Side-chain preferences of a minibinder directed against a MarR family regulator

The target is a MarR family transcriptional regulator from an unclassified Sphingorhabdus, represented by this sequence: MSLEAEADYAALAAIELQANQQRNIYFSNSQIFGDPAWQLMLEAYIATTENRCVDLSDLESELCRPASVVARLAAILEAEGYLERCRSHKVQHIGAVKLTSNAIAWCEQCLEFKHGKRHGELD

The starting design is a minibinder of 77 residues: MKTPKEIALEIYEKLVKEFQEEFGEEEAKEALKEMFPEEELKEMNDEKEIKAYIKWMKSLFEEFKELKKEEKKENEN

Predicted starting complex, target first:
């Protein structure tokens, strides 16, 4: 039976645990970091690849969380240095955010760590 | 005598009033509900989180003022 025909779920679970541990290391100074904050940062990272900021209404929709939760997450992540404000050209986009340069680098290190574990298992 | 949460709620109410005075009650009410949900303040208990949220609110308020001034200048050529 080839390894390509069946997923080794225990190995995938171990990779997920290692990725979580790595994220906790990179964001160890955050008092709010967890799944919702990471999801927010991933949405902001995707927007970075599209050369756009993400506004609070987009985050509310994508995270499936109330606006109050999203606003709290964004405010704290900004204070911790992971988010910064974008200048908005329209009132309905006020509160748009993007990742800081450090947050981009740390997100990419976390993503690369997980990518390397999945592909580096043959090494 | 006031708790950090009570202080934050007073600042919130002051910002809401300033916003209404600057831009009118209806427009300020809509923008503030989406940008500064009061219910999140009520559930916060950590002083550092409350301070971050207040700073965020003040920053959004200033951006709103700047955008409204820009719109007004463009209409008054």
């Amino acid at each position: 039976m080839s390894l390509e025909a069946e997923a080794d779920y225990a190995a995938l679970a171990a990779i997920e645990l290692q990725a979580n541990q790595q994220r906790n290391i990179y964001f160890s100074n955050s008092q709010i970091f967890g799944d919702p904050a990471w999801q927010l940062m991933l949405e902001a990272y995707i927007a970075t690849t599209e050369n756009r900021c993400v506004d609070l209404s987009d985050l509310e929709s994508e995270l499936c969380r109330p606006a109050s939760v999203v606003a709290r997450l964004a405010a704290i992540l900004e204070a911790e240095g992971y988010l910064e404000r974008c200048r908005s050209h329209k009132v309905q986009h006020i509160g748009a955010v993007k990742l800081t340069s450090n947050a981009i680098a740390w997100c990419e290190q976390c993503l690369e760590f997980k990518h390397g574990k999945r592909h580096g298992e043959l090494d | 005598m006031k708790t950090p949460k009570e202080i934050a709620l007073e600042i919130y109410e002051k910002l809401v009033k300033e916003f209404q005075e600057e831009f009118g009650e209806e427009e300020a009410k809509e923008a503030l509900k989406e940008m500064f949900p009061e219910e999140e303040l009520k559930e916060m208990n950590d002083e550092k989180e409350i301070k971050a949220y207040i700073k965020w609110m003040k920053s959004l308020f200033e951006e709103f003022k700047e955008l409204k001034k820009e719109e007004k200048k463009e209409n008054e050529n």

The site centres on a helical stretch of the target, where the small side chains of Ala71, Ala74 and Ala75 lie among Ser68, Arg72, Ile76 and Glu78. It also includes Leu56, the strand residue Arg85, and loops bearing Gln31 and Ser88 to Gly95. The binder meets it mainly through helix 4, with further contacts from helices 2 and 3 and adjoining loops.

All structures here are computer-generated, and all effects on binding are predicted from them rather than measured. Each candidate is made from, and compared with, the best design so far, called the reference.

The first candidate changes glutamate 39 to methionine and glutamate 40 to glutamine in binder helix 3. The predicted outcome is no real change in binding. Met39 lacks the steady contact that Glu39 makes with target Ser68. Gln40 keeps the hydrogen bond to Ser68 but, being neutral, gives up the salt bridge with target Arg72, which therefore appears dispensable in this setting. The starting design remains the reference.

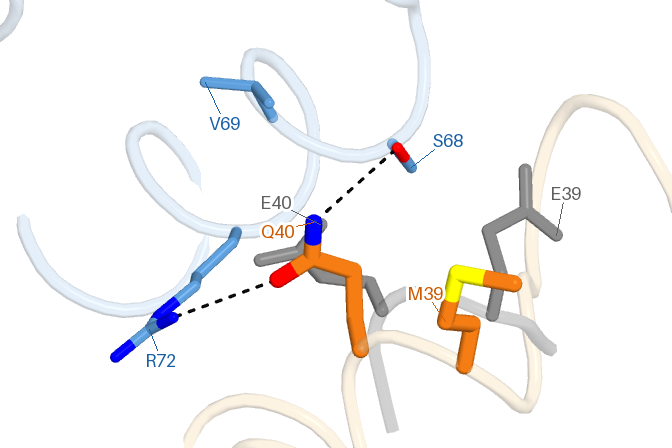
Glutamate 39 to methionine and glutamate 40 to glutamine near target Ser68, Val69 and Arg72, with old side chains gray, new ones orange and target residues blue. Dashes in these pictures mark polar contacts in a single prediction; the text follows the consensus of the predictions, so the two can differ.

Changing binder proline 37 to serine, in a loop, and leucine 67 to isoleucine, in helix 4, leaves predicted engagement about the same. Ser37 still rests against target Ser68, although binder Glu40 loses its hydrogen bond there. Ile67 stays hydrophobic and stays on the target loop, exchanging contact with Ser88 for Lys90. Neither substitution is kept.

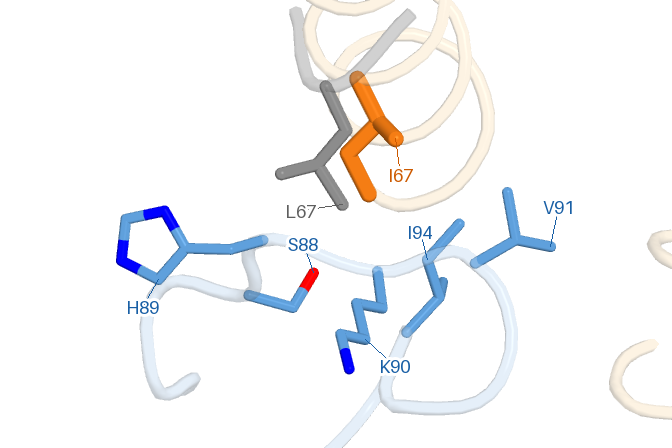
Leucine 67 to isoleucine beside target Ser88, His89, Lys90, Val91 and Ile94.

Judged against the reference, proline 37 to leucine with glutamate 40 to phenylalanine confers diminished predicted binding. The pair removes the binder's rigid loop residue beside target Ser68 and a carboxylate that engages both Ser68 and Arg72. The candidate cannot be placed reliably on the target, so its new contacts are unknown, and it is set aside.

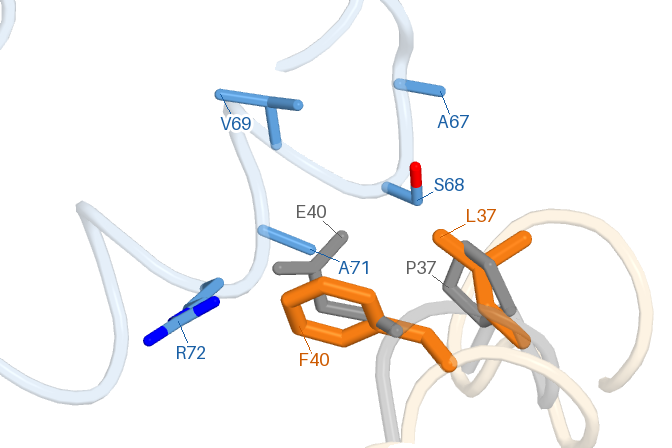
Proline 37 to leucine and glutamate 40 to phenylalanine, with target Ser68, Ala71 and Arg72.

The outcome of methionine 35 to valine, in binder helix 2, is no appreciable change in predicted binding. Methionine reaches target Ile94, whereas the shorter valine only grazes target Ala71. That reach seems to contribute little, and the reference stands.

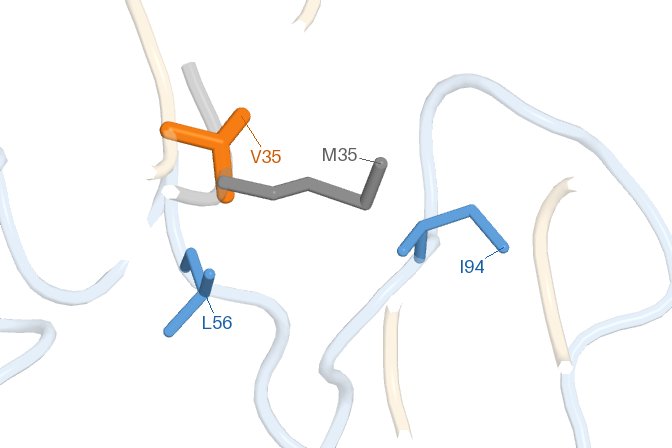
Methionine 35 to valine near target Leu56 and Ile94.

For modelled engagement of the target, tryptophan 56 to phenylalanine in binder helix 4 brings a large improvement. The smaller ring retains contact with target Leu56, Ala74, Ala75, Glu78 and Arg85, but no longer reaches Val97. Elsewhere, binder Phe36 settles against target Ala71, and binder Glu40 loses its hydrogen bond to target Ser68. A plausible reading is that a compact, nonpolar ring lets the binder seat better on the alanine-rich surface than the bulky indole does. This candidate becomes the reference.

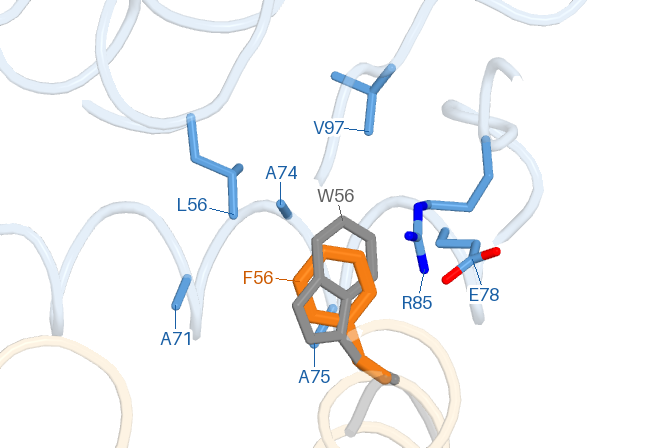
Tryptophan 56 to phenylalanine among target Leu56, Ala74, Ala75, Glu78, Arg85 and Val97.

Against this new reference, glutamate 49 to isoleucine with phenylalanine 56 to tyrosine, both in helix 4, confers greatly diminished predicted binding. Ile49 touches target Gln31 and Ile76 but cannot form the salt bridge with Arg72. Tyr56 gains target Ala71 while losing Leu56 and Glu78, and binder Leu60 parts from target Arg85. The lost charge or a hydroxyl on a largely nonpolar patch could each be responsible. Both substitutions are dropped.

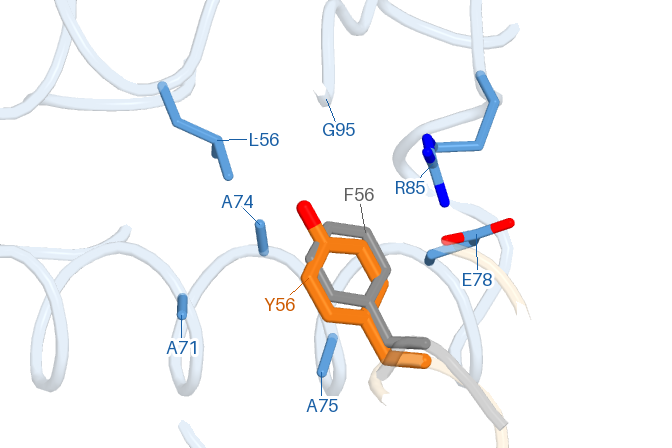
Phenylalanine 56 to tyrosine, with target Leu56, Ala71, Ala74, Ala75, Glu78 and Arg85.

At the same binder positions, the outcome of glutamate 49 to glutamine with phenylalanine 56 to glutamate is a large predicted loss of binding. No dependable arrangement of the complex emerges, so any explanation rests on chemistry. Gln49 lacks the charge that pairs with target Arg72, while Glu56 would bring a carboxylate to the target's alanines and like-charged Glu78. The reference is retained.

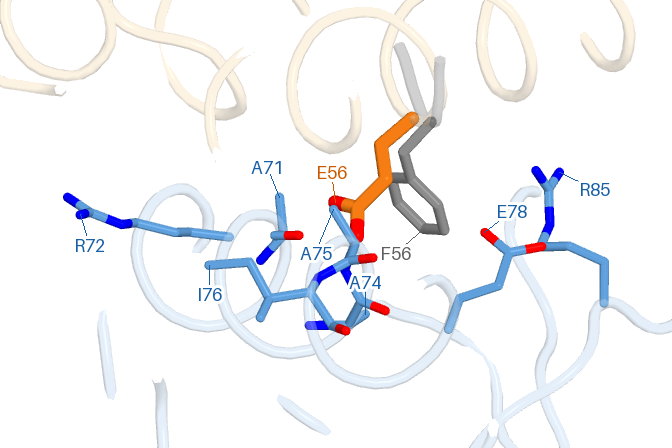
Phenylalanine 56 to glutamate, superimposed on the earlier design's pose, with target Ala74, Ala75, Glu78 and Arg85.

Phenylalanine 64 to leucine, further along binder helix 4, makes little difference to computed engagement. Leucine holds target Ile94 but loses Val91, and binder Leu60 loses contact with target Arg85. A smaller hydrophobic side chain apparently suffices against this loop, but it is not carried forward.

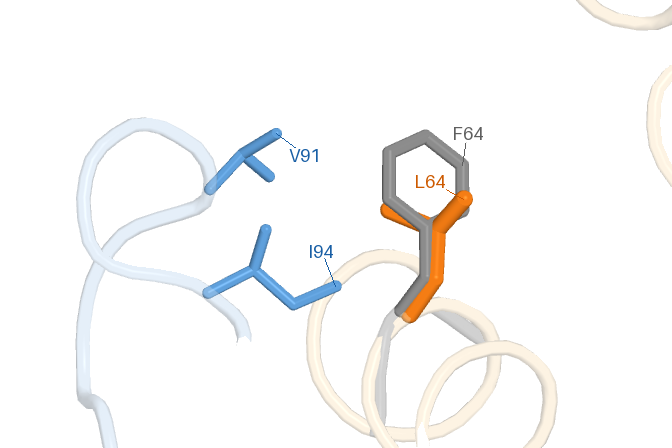
Phenylalanine 64 to leucine beside target Val91 and Ile94.

Relative to the reference, glutamate 34 to serine in binder helix 2, together with phenylalanine 64 to tyrosine, confers improved predicted binding. Ser34, like the glutamate, only brushes target Ala67 and Ser68, and Tyr64 covers target Val91 and Ile94 as phenylalanine does. The contacts do not explain the gain, and neither substitution can be credited alone. Both enter the new reference.

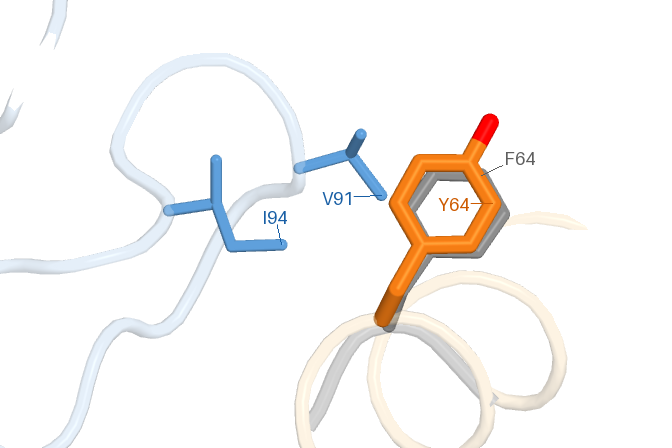
Phenylalanine 64 to tyrosine beside target Val91 and Ile94.

The outcome of methionine 35 to leucine with proline 37 to serine, where binder helix 2 gives way to a loop, is a predicted loss of binding. Position 35 makes only glancing contacts with either side chain, while Ser37 retains little of proline's contact with target Ser68. A new salt bridge between binder Glu70 and target Arg87 evidently does not compensate, and the pair is discarded.

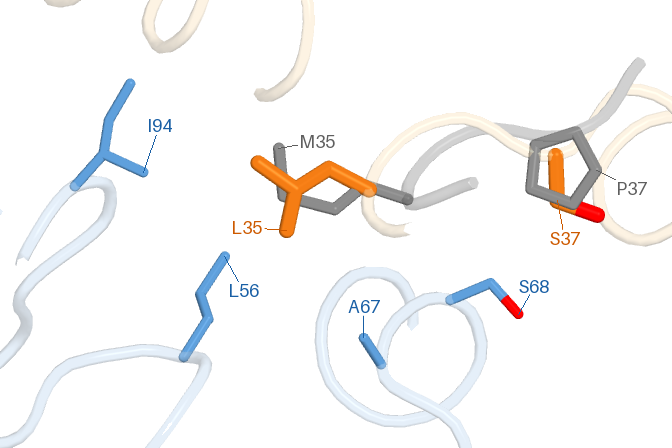
Methionine 35 to leucine and proline 37 to serine, with target Leu56, Ala67, Ser68 and Ile94.

When proline 37 to serine is paired instead with methionine 44 to isoleucine, in the binder's next loop, modelled engagement declines. Ile44 lies against target Arg72 as methionine does, and Ser37 again only skims target Ser68. Binder Glu40 gains contact with target Val69, and binder Phe56 replaces Phe36 against target Ala71. The reference is unchanged.

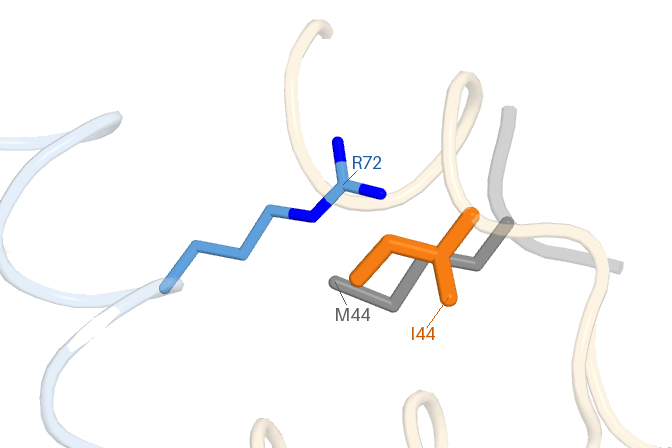
Methionine 44 to isoleucine next to target Arg72.

Judged on its own against the reference, proline 37 to serine confers weaker predicted binding. Contact with target Ser68 fades, and target Ala71 now meets binder Tyr53 and Phe56 in place of Phe36. This substitution could thus account for the two preceding losses. Proline restricts the backbone and may hold its loop against the target helix, although the benefit seems to depend on context, since serine is tolerated alongside Ile67 in the starting design. Pro37 stays.

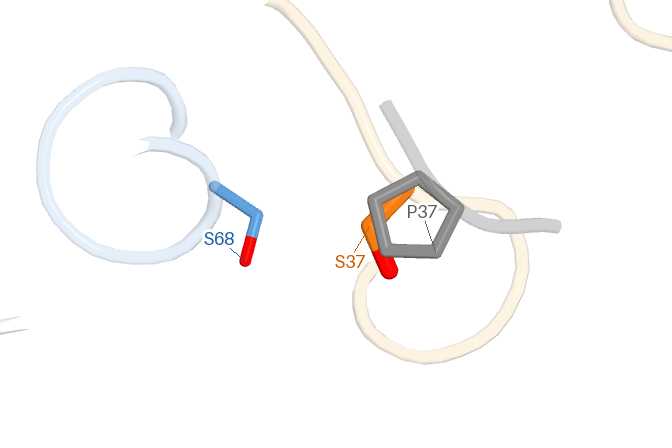
Proline 37 to serine next to target Ser68.

The outcome of leucine 60 to asparagine, in binder helix 4, is a large loss of predicted binding. Leucine fits among target Leu56, Arg85, Ile94 and Gly95. Asparagine keeps Ile94 and forms a hydrogen bond to Arg85, but binder Ser59 loses its own bond to that arginine, and binder Glu63 loses one to the backbone of target Gly95. A polar amide seems a poor replacement for hydrophobic packing here, even when it finds a partner. Leu60 is retained.

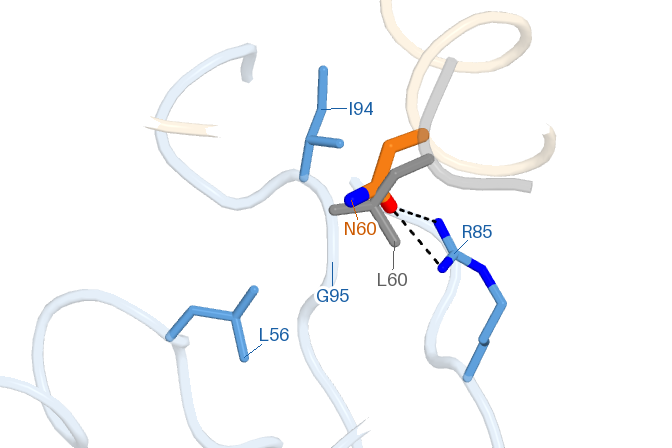
Leucine 60 to asparagine among target Leu56, Arg85, Ile94 and Gly95.

Returning binder phenylalanine 56 to tryptophan sharply reduces computed engagement. The indole adds contacts with target Leu56 and Val97, and binder Glu40 and Asp46 regain hydrogen bonds to target Ser68 and Gln31, respectively. However, binder Phe36 leaves target Ala71, and binder Glu63 loses its bond to target Gly95. This supports the inference that the larger ring alters how the binder sits, at a cost its added contacts do not repay. The reference keeps Phe56.

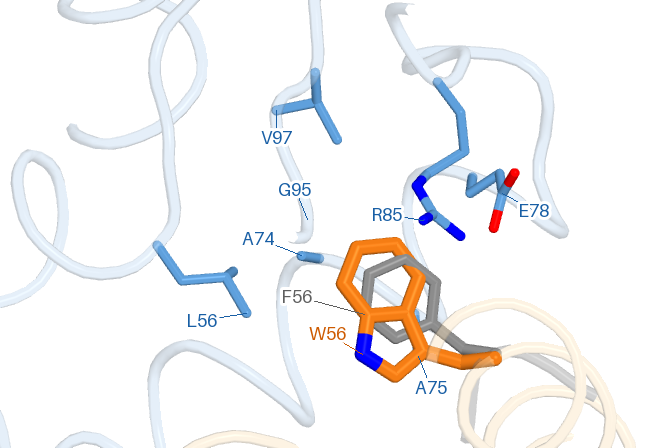
Phenylalanine 56 to tryptophan, with target Leu56, Ala74, Ala75, Arg85, Gly95 and Val97.

Compared with the reference, binder methionine 35 to leucine alone confers no real change in predicted binding. Leucine sits more closely against target Leu56, Ala67 and Ala71, which methionine only brushes, yet earns no advantage and is not adopted. The result further implicates Ser37 in the earlier loss with Leu35.

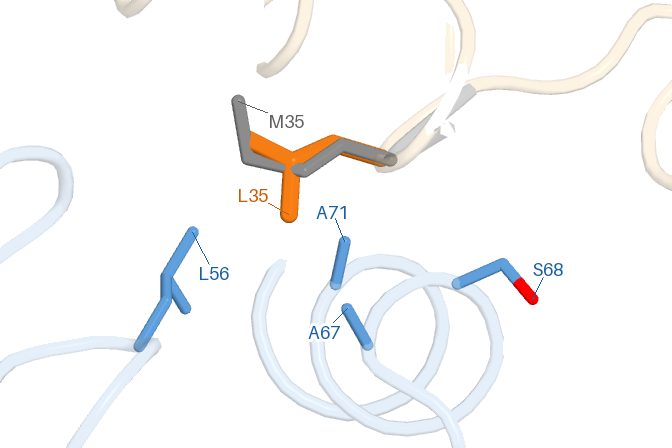
Methionine 35 to leucine near target Leu56, Ala67, Ser68 and Ala71.

The predicted outcome of glutamate 63 to aspartate with tyrosine 64 to lysine, in binder helix 4, is a large loss of binding. Asp63 preserves the salt bridge with target Arg85 but, one carbon shorter, lacks the hydrogen bonds to Ser88 and Gly95. Lys64 keeps target Ile94 and loses Val91, while binder Leu67 separates from target Ser88, His89 and Lys90. The hold on this loop appears to loosen, though the two effects cannot be separated. Neither substitution is kept.

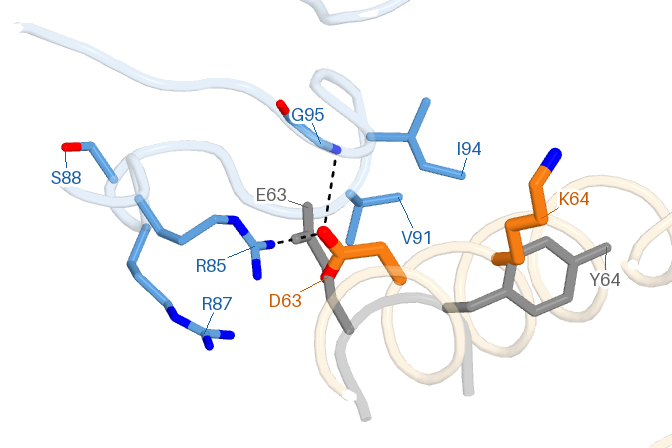
Glutamate 63 to aspartate and tyrosine 64 to lysine, with target Arg85, Ser88, Val91, Ile94 and Gly95.

For modelled engagement, aspartate 46 to phenylalanine, in the binder loop before helix 4, brings a steep decline. The ring lies against target Gln31, which aspartate scarcely reaches, and no other contact changes, so the contacts leave the loss unexplained. Aspartate may help to shape the turn into the helix, as it often does in proteins. The candidate is set aside.

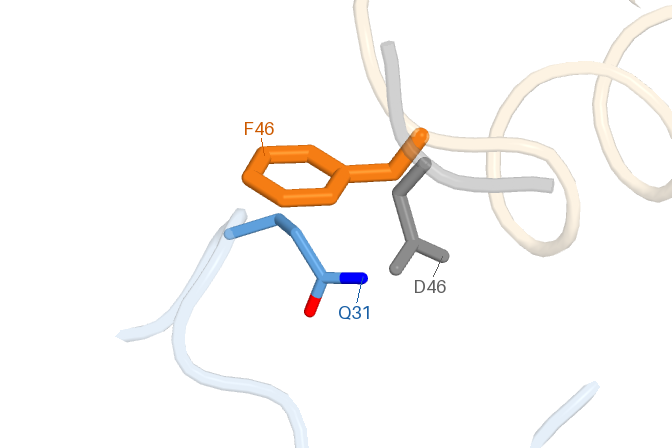
Aspartate 46 to phenylalanine next to target Gln31.

The best design overall carries glutamate 34 to serine, tryptophan 56 to phenylalanine and phenylalanine 64 to tyrosine. Its interface is modelled with confidence, and it is predicted to bind far better than the starting design. Its sequence is: MKTPKEIALEIYEKLVKEFQEEFGEEEAKEALKSMFPEEELKEMNDEKEIKAYIKFMKSLFEEYKELKKEEKKENEN

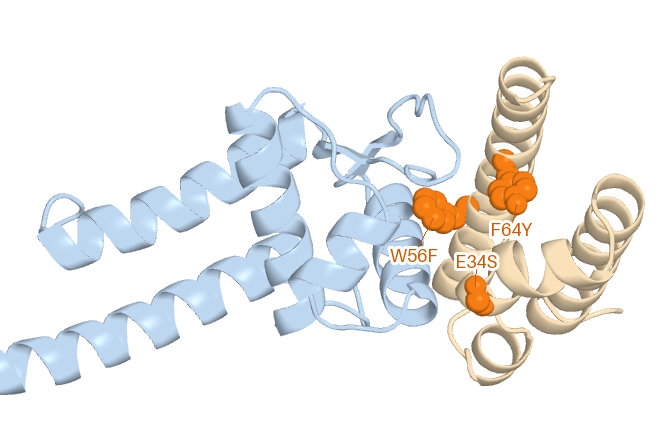
The whole final complex, with the target pale blue, the binder pale orange and the side chains that differ from the start as orange spheres.

The predictions favor a binder whose helix 4 carries the interface. The clearest preferences are for phenylalanine at position 56, against target Ala74 and Ala75, and hydrophobic leucine at 60, against target Leu56, Arg85 and Ile94. On the less direct evidence of paired substitutions, they favor glutamate at 63, long enough to link target Arg85 with the adjacent loop, and glutamate at 49, opposite target Arg72. Aromatic or aliphatic side chains at binder positions 64 and 67 suit the loop around target Val91, with Tyr64 favored in company with Ser34. Outside helix 4, the predictions favor keeping binder Pro37 and Asp46, whereas position 35 tolerates valine or leucine, and positions 39 and 40 tolerate methionine and glutamine together.

The substitutions to avoid, on these predictions, are tryptophan at 56, asparagine at 60, phenylalanine at 46 and, in the best design, serine at 37. Tyrosine or glutamate at 56, an uncharged residue at 49, aspartate at 63, lysine at 64, and leucine at 37 with phenylalanine at 40 are also suspect, although each appears only in a pair. More contact does not by itself improve predicted binding to this target, which seems to depend on side chains whose size and polarity let the rest of the binder settle into place.